# Fitting a Minibinder to the Face of a Four-Helix Bundle

A helical protein surface poses a mixed chemical problem. Its nonpolar side chains lie among charged and hydrogen-bonding groups, so a binder must cover the former without stripping water from the latter and leaving them unpaired. Here the target was a four-helix bundle protein from Bacteroidota, and the binder was an 86-residue minibinder that approached it with two helices.

Target sequence: MFDFEKLDVYKKAKTFNSRIRDLLKTTKLDTSTNDQLRRAAFSIVLNLAEGSGRFTKPDRRNFYIISRSSIFECIAILDVLKDESLIEEKEFSEFYNQADELSRMLFTMIKNLQQ

Starting binder: MKLSKKQIAKKIVDLAIMFALQILKRVLPKLNGALVEAARERARGSGSSDGPAIEEYIQEILEELQGFFFYILFRLRRRLRKRLDQ

The predicted pose of the binder on its target:
């Protein structure tokens, strides 16, 4: 995988995190839910960046795995919020499409680090 | 510290669910990866051409399970916290 592809996924991860932050500013949520979603979204970016700085394939792969798992956590939280009518289905679908793209990019990166 | 019994119970629920979520987030994907790798290795050892298809199927199931557990754990947290407010 070429370095510019890593930069693209990093930019998309930052955009996703920014949109989650915007949601949290405009949606009334309890403090615990707000904190959990905020931390999960930021974890995507943080683990991606930290993984990119690792020298060994197993270390790098592990950080990308955690980054990808954080995407799943974000979507699960948003899905519950949708089911509770705290966010609209259209809004959830937009996050889902972004998350799906990110998840697929990370899957490929993780697969390429397996030997 | 002047935390009510309800506030303490809410913190315990949050800590328990957060711990489970960390295990699900950090440990489960490693186990899933190991299972997929074992399936790939078995397919190569047998000479089977079905390895890639089986690998994809196992990966899909394991990822669906991980997403489902995130959903259930978070939903459980919210239900328990709502019950404690009553």
């Amino acid at each position: 995988m070429f370095d510019f592809e890593k930069l693209d996924v990093y930019k998309k991860a930052k955009t996703f995190n920014s949109r989650i932050r915007d949601l949290l500013k405009t949606t009334k949520l309890d403090t615990s839910t707000n904190d959990q979603l905020r931390r999960a979204a930021f974890s995507i970016v943080l683990n991606l960046a930290e993984g990119s700085g690792r020298f060994t394939k197993p270390d790098r792969r592990n950080f990308y795995i955690i980054s990808r798992s954080s995407i799943f956590e974000c979507i699960a939280i948003l899905d519950v919020l949708k089911d509770e009518s705290l966010i609209e289905e259209k809004e959830f679908s937009e996050f889902y499409n972004q998350a799906d793209e990110l998840s697929r990019m990370l899957f490929t990166m993780i697969k390429n680090l397996q030997q | 510290m002047k935390l009510s019994k309800k506030q303490i119970a809410k913190k315990i629920v949050d800590l328990a669910i957060m711990f489970a979520l960390q295990i699900l987030k950090r440990v489960l994907p490693k186990l899933n990866g190991a299972l997929v790798e074992a399936a790939r290795e078995r397919a190569r050892g047998s000479g089977s051409s079905d390895g890639p298809a089986i690998e994809e199927y196992i990966q899909e199931i394991l990822e669906e399970l991980q997403g489902f557990f995130f959903y259930i754990l978070f939903r459980l947290r919210r239900r328990l916290r709502k019950r404690l407010d009553q």

All structures and binding outcomes below were computed, and none was tested by experiment. Each round edited the best design so far, called the parent, and was judged against it. Edits always refer to the binder.

## Round 1: F70H, R77N and K82H

With F70H, R77N and K82H, the binder was expected to bind far less tightly. On its second helix, Phe70 had packed against target Phe72 and Glu73, Arg77 had hydrogen-bonded to target Ser32, and Lys82 had only grazed target Glu84. The variant had no reliable pose, so the loss could not be traced to one edit. The parent was kept.

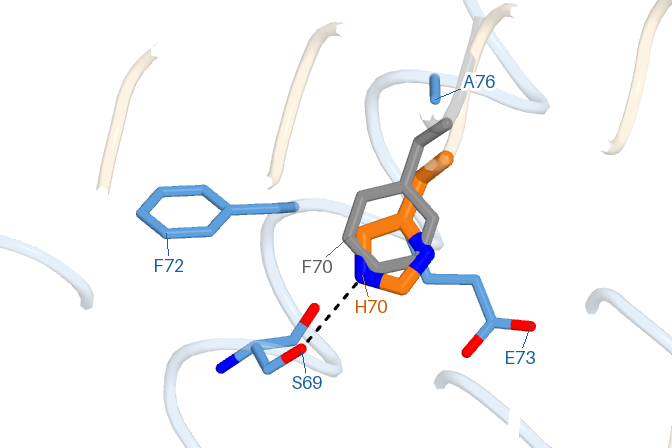
F70H near target Phe72 and Glu73, with the old side chain gray, the new one orange and target residues blue. The close-ups each come from a single predicted structure, whose polar contacts are dashed; a bond that most other predictions lack is treated as absent in the text.

## Round 2: P52D

P52D was predicted to be equivalent to the parent. Pro52, on the second helix, had no stable contact, and aspartate only brushed target Lys111. The opposite charges apparently met too loosely to matter, and the edit was dropped.

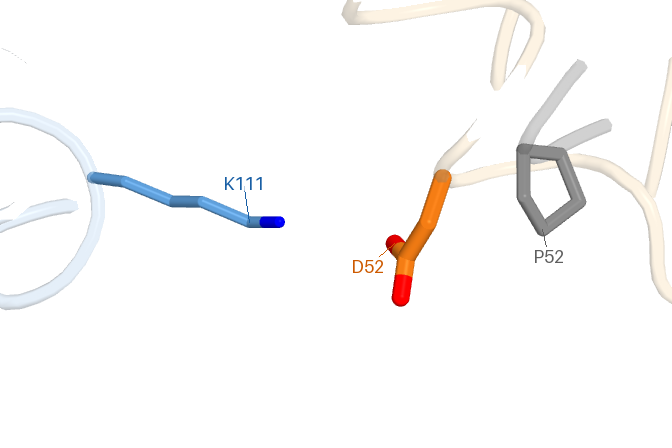
P52D beside target Lys111.

## Round 3: K30R

Relative to the parent, K30R made the modelled interaction neither stronger nor weaker. Lys30, on the first helix, had packed against and hydrogen-bonded to target Asn62, whereas arginine found no lasting partner. That contact seemed dispensable, though lysine stayed.

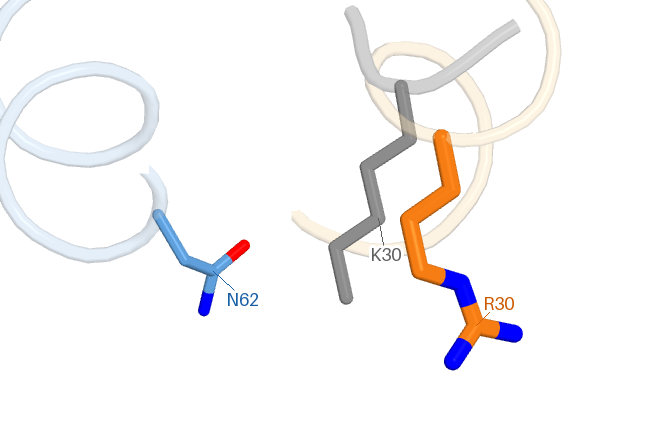
K30R beside target Asn62.

## Round 4: K25F, E63G and R81Q

Introducing K25F, E63G and R81Q greatly decreased predicted affinity, and the set was discarded. Lys25, on the first helix, had formed a salt bridge with target Glu73 and hydrogen bonds with target Ser43, Ser69 and Ser70. On the second helix, Glu63 had paired with target Arg68 and packed on target Phe72, while Arg81 was marginal.

No dependable pose emerged. Phenylalanine and glycine cannot form those salt bridges, and glycine also tends to destabilize helices, so either could have been responsible.

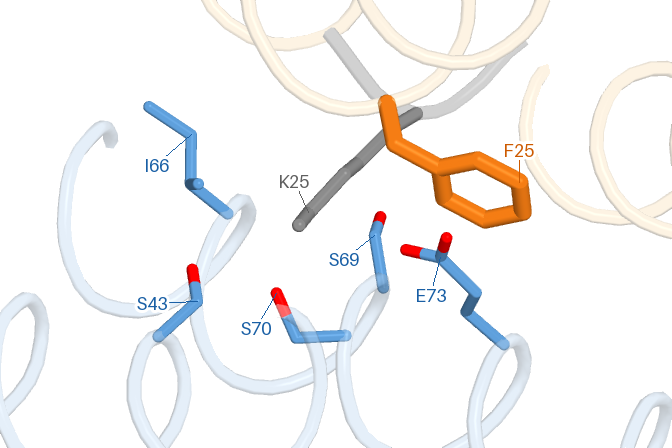
K25F among target Ser43, Ile66, Ser69, Ser70 and Glu73.

## Round 5: R40K, F70W and R75M

The computed effect of R40K, F70W and R75M was detrimental, and the parent stood. Binder Arg40 and Arg75 had only skimmed target Gln114 and Val80, respectively. Replacing the well-packed Phe70 with a larger ring was therefore the likeliest cause, but the combined edits and an uncertain pose left this unproven.

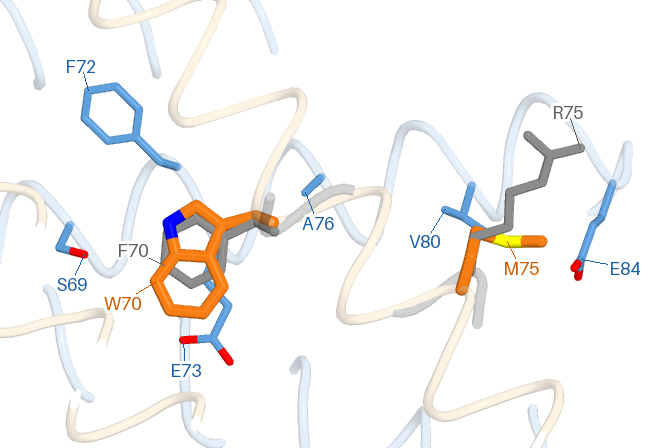
F70W and R75M near target Phe72, Glu73, Val80 and Glu84.

## Round 6: F70K

With F70K alone, the binder was expected to bind less tightly. Lysine might have paired with target Glu73, but it removed the ring lying against target Phe72, and no convincing pose resulted. Together with the histidine and tryptophan variants, this suggested a preference for a nonpolar ring of phenylalanine's size. Phe70 was retained.

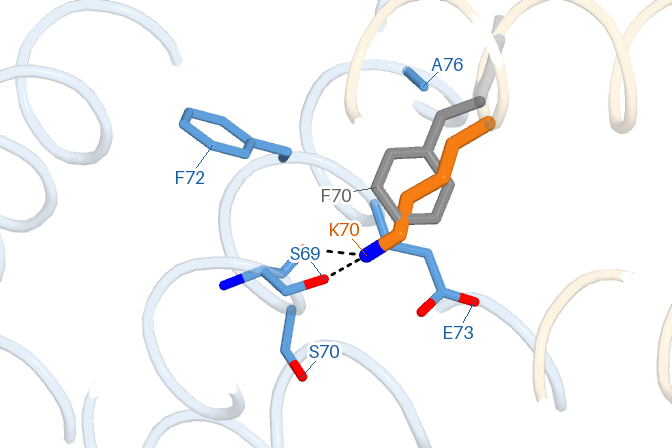
F70K near target Phe72, Glu73 and Ala76.

## Round 7: E37Q

E37Q came out level with the parent in predicted binding and was not adopted. Glu37, on the first helix, had hydrogen-bonded to target Gln114, and glutamine made no persistent contact. Such a bond near a chain end may gain little over hydrogen bonding to water.

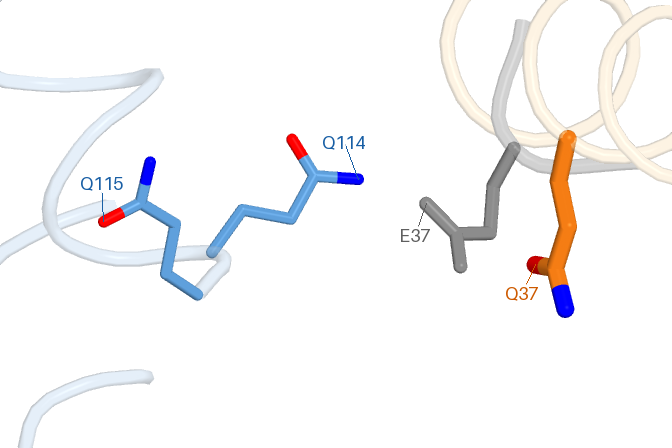
E37Q near target Gln114 and Gln115.

## Round 8: P29V

Relative to the parent, P29V made the predicted interaction much stronger, and it was carried forward. Pro29, within the first helix, had packed only on target Ile65, whereas valine reached target Asn62, Ile65 and Ile66. Its branched nonpolar side chain plausibly suited the isoleucines, and it restored the backbone NH that proline lacks.

Other contacts shifted too. Binder Asn32 now met target Ile65 and Gln114, and binder Leu21 met target Glu73, while binder Lys25 gave up some serine contacts.

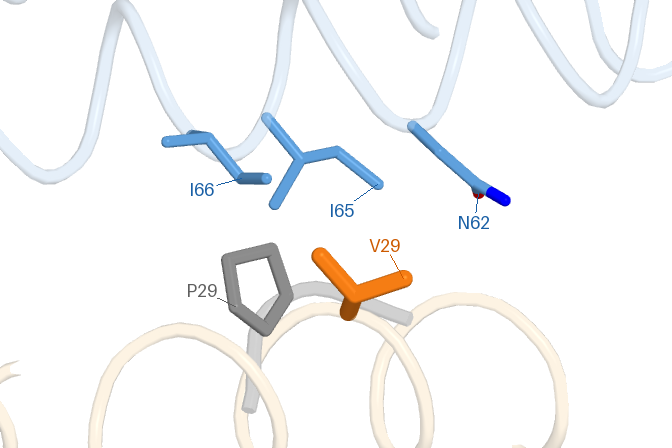
P29V at target Asn62, Ile65 and Ile66, with the old binder laid onto the new pose.

## Round 9: R77K

Introducing R77K increased predicted affinity and gave a new parent. Binder Arg77 had by now packed on target Ser32 and Gln36, hydrogen-bonding only to the latter. Lysine hydrogen-bonded to both, perhaps because its compact amino group fitted between them more readily. Binder Asp14 also gained a hydrogen bond to target Ser32.

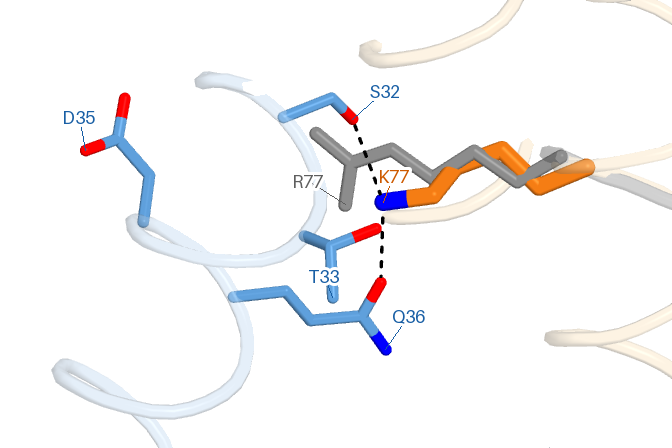
R77K beside target Ser32 and Gln36.

## Round 10: L21T and L28I

The modelled effect of L21T and L28I, both on the first helix, was favorable, and both were kept. Leu21 had been only loosely near target Gln36 and Glu73, whereas the smaller, more polar threonine packed on Glu73. Ile28 remained peripheral, like the leucine before it, and binder Lys25 gained packing on target Ser69 and Ser70. Threonine may have been a better neighbor for a carboxylate, but neither edit was tested alone.

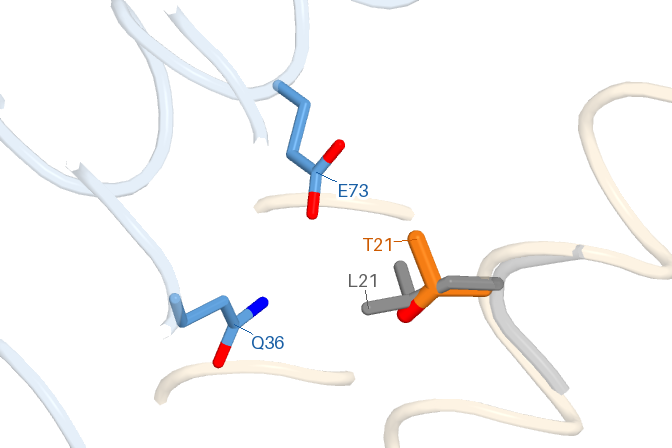
L21T near target Gln36 and Glu73.

## Round 11: K25L, Q66K and R78S

With K25L, Q66K and R78S, the binder was expected to bind far less tightly, and the parent remained. Leu25 packed on target Ile66 but lost the bonds to target Ser70 and Glu73. On the second helix, Lys66 kept glutamine's hydrogen bond to target Ser69 but brought positive charge close to target Arg68. Binder Ser78 hydrogen-bonded to target Glu84, replacing arginine's salt bridges to target Asp30 and Glu84. Each edit worsened charge matching, so any could have contributed.

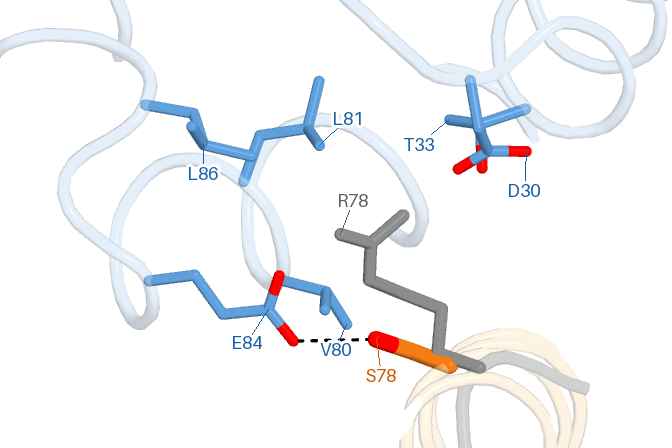
R78S near target Asp30, Thr33 and Glu84.

## Round 12: N32Y and K77S

N32Y with K77S was computed to be on a par with the parent, and neither was kept. On the first helix, Tyr32 extended asparagine's contact with target Ile65 to Arg61 and Ile110. Binder Ser77, however, lost lysine's hydrogen bonds to target Ser32 and Gln36. A gain and a loss may have cancelled.

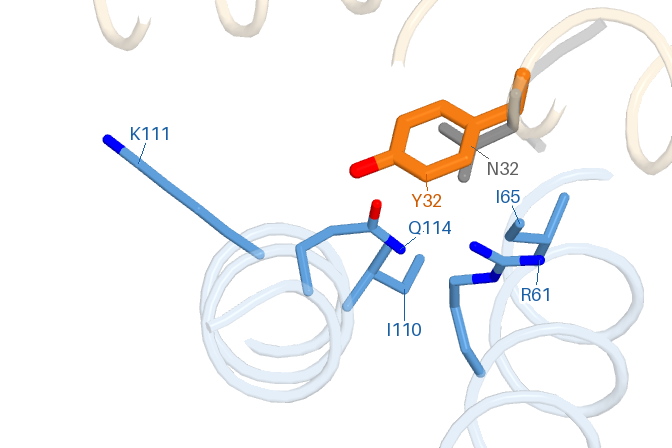
N32Y among target Arg61, Ile65 and Ile110.

## Round 13: F74V and R75K

Relative to the parent, F74V and R75K left the predicted interaction about as strong, and were set aside. On the second helix, Val74 still packed on target Ile77 and Val80 but lost phenylalanine's reach to target Thr33 and Gln36. Binder Lys75 packed on target Val80 and formed a salt bridge with target Glu84, possibly in compensation.

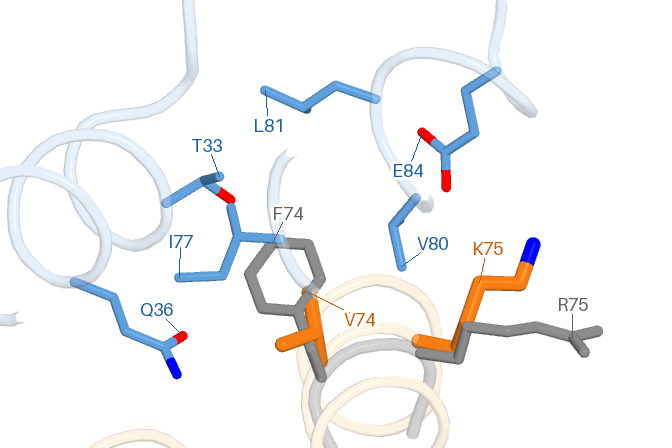
F74V and R75K near target Ile77, Val80 and Glu84.

## Round 14: R75K

Introducing R75K alone left predicted affinity essentially unchanged, so arginine stayed. Both side chains only grazed target Val80, and the salt bridge of the previous round did not recur. Binder position 75 seemed indifferent to which positive group it carried.

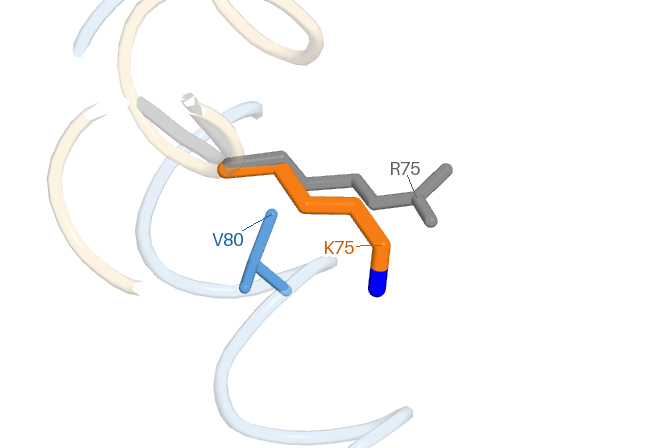
R75K beside target Val80.

## Round 15: N32Y, G33N and G51F

The predicted effect of N32Y, G33N and G51F was favorable, and the variant became the parent. Binder Tyr32 packed on target Arg61, Ile65, Ile110 and Gln114, also hydrogen-bonding to the last. Binder Asn33 hydrogen-bonded to target Arg61 and Asn62, which glycine had no side chain to do. Phe51, on the second helix, only brushed target Gln114.

Unlike in round 12, tyrosine here accompanied an intact Lys77. The contacts pointed to Tyr32 and Asn33, although no edit was isolated.

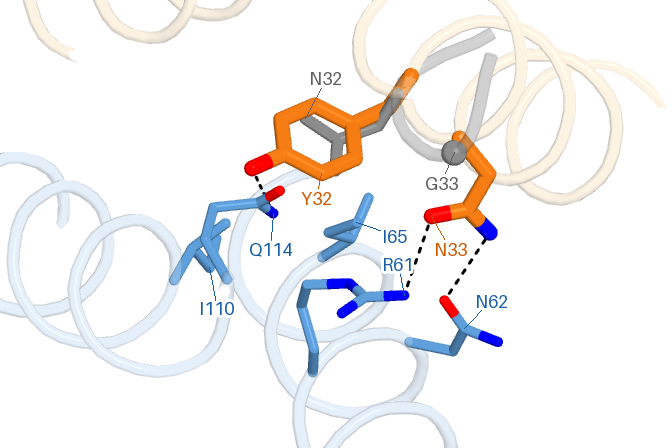
N32Y and G33N near target Arg61, Asn62, Ile65, Ile110 and Gln114.

## Round 16: R78D

With R78D, the binder was expected to bind less tightly, and the edit was rejected. Binder Arg78 had bridged target Asp30 and Glu84 and hydrogen-bonded to target Thr33. Aspartate lost these bonds and placed negative charge near Glu84, which binder Arg75 now paired with instead. As with the serine variant, the result suggested that this acidic patch favored a long, positive side chain.

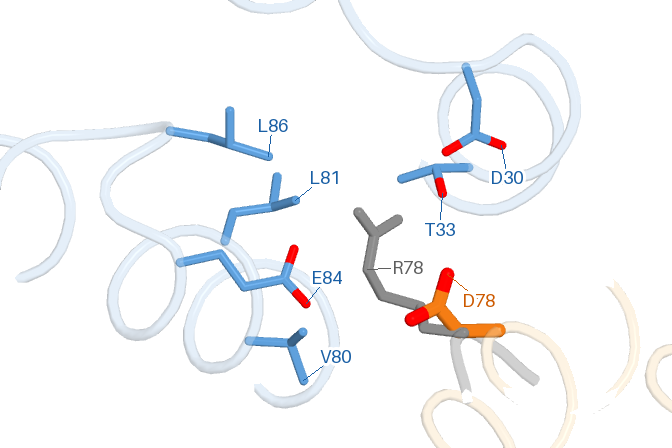
R78D near target Asp30, Thr33 and Glu84.

## Round 17: E63D

E63D matched the parent in modelled binding and was not taken up. Binder Asp63 preserved both the salt bridge to target Arg68 and the packing on target Phe72. Charge apparently mattered more here than side-chain length.

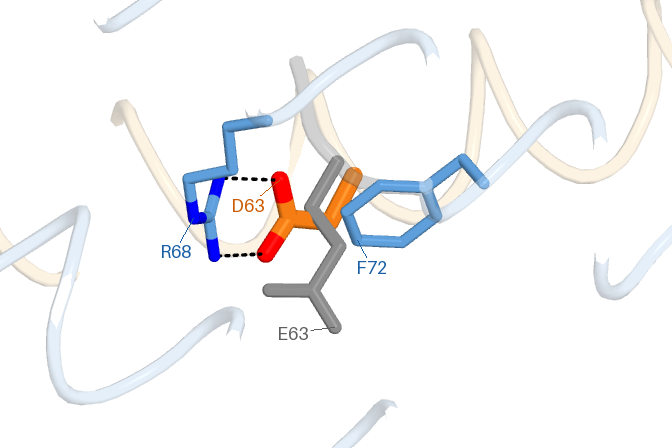
E63D beside target Arg68 and Phe72.

## Round 18: E55V and F74V

Relative to the parent, E55V and F74V made the predicted interaction neither stronger nor weaker, and the parent was kept. Val55, on the second helix, packed on target Lys111 and Gln114 as glutamate had. Binder Val74 again held target Ile77 and Val80, suggesting that this nonpolar contact was the useful part of phenylalanine's role.

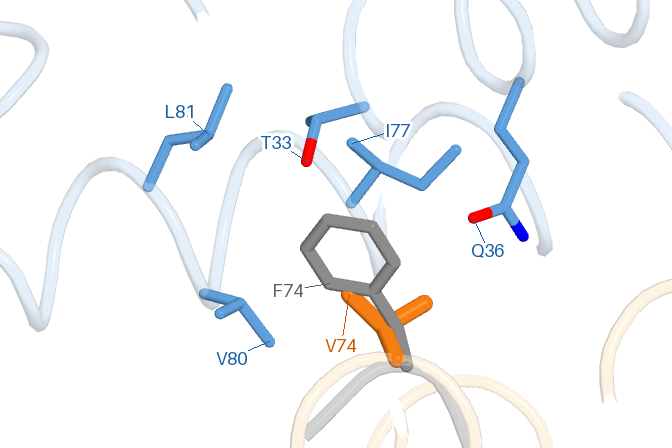
F74V near target Thr33, Gln36, Ile77 and Val80.

## The resulting design

The best design was that of round 15, carrying L21T, L28I, P29V, N32Y, G33N, G51F and R77K. It had a confidently modelled interface and was predicted to bind far better than the starting binder.

Final binder: MKLSKKQIAKKIVDLAIMFATQILKRVIVKLYNALVEAARERARGSGSSDFPAIEEYIQEILEELQGFFFYILFRLKRRLRKRLDQ

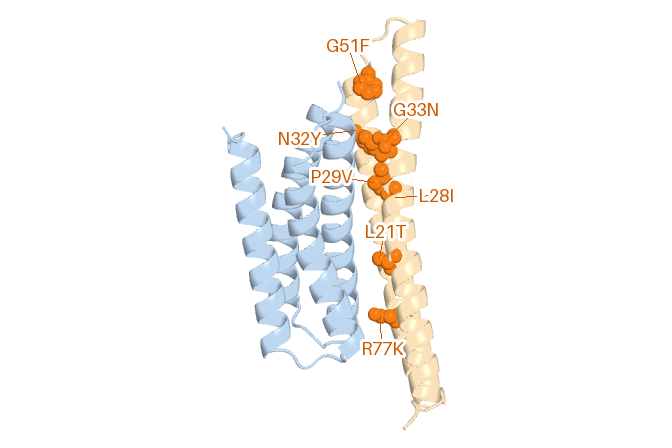
The final complex, with the target pale blue, the binder pale orange and side chains that differ from the start as orange spheres.

## What this target wants from a binder

The predictions favored nonpolar packing flanked by matched polar groups. On the binder's first helix, they favored valine over proline at position 29, against target Ile65 and Ile66. Tyr32 and Asn33 near target Arg61, and Thr21 beside target Glu73, were supported only in combinations. On the second helix, they favored phenylalanine at 70 against target Phe72 and a nonpolar residue, large or small, at 74 against target Ile77 and Val80.

Among polar positions, the models favored binder Lys25 toward target Glu73, either acid at 63 toward target Arg68, Lys77 between target Ser32 and Gln36, and Arg78 between target Asp30 and Glu84. The evidence for Lys25, and for needing an acid at 63, rested on contacts and grouped edits. Binder positions 30, 37, 52, 55 and 75 tolerated the changes tried. The predictions argued against replacing Phe70, removing the central salt bridges, or setting like charges beside target Glu84 and, less certainly, Arg68.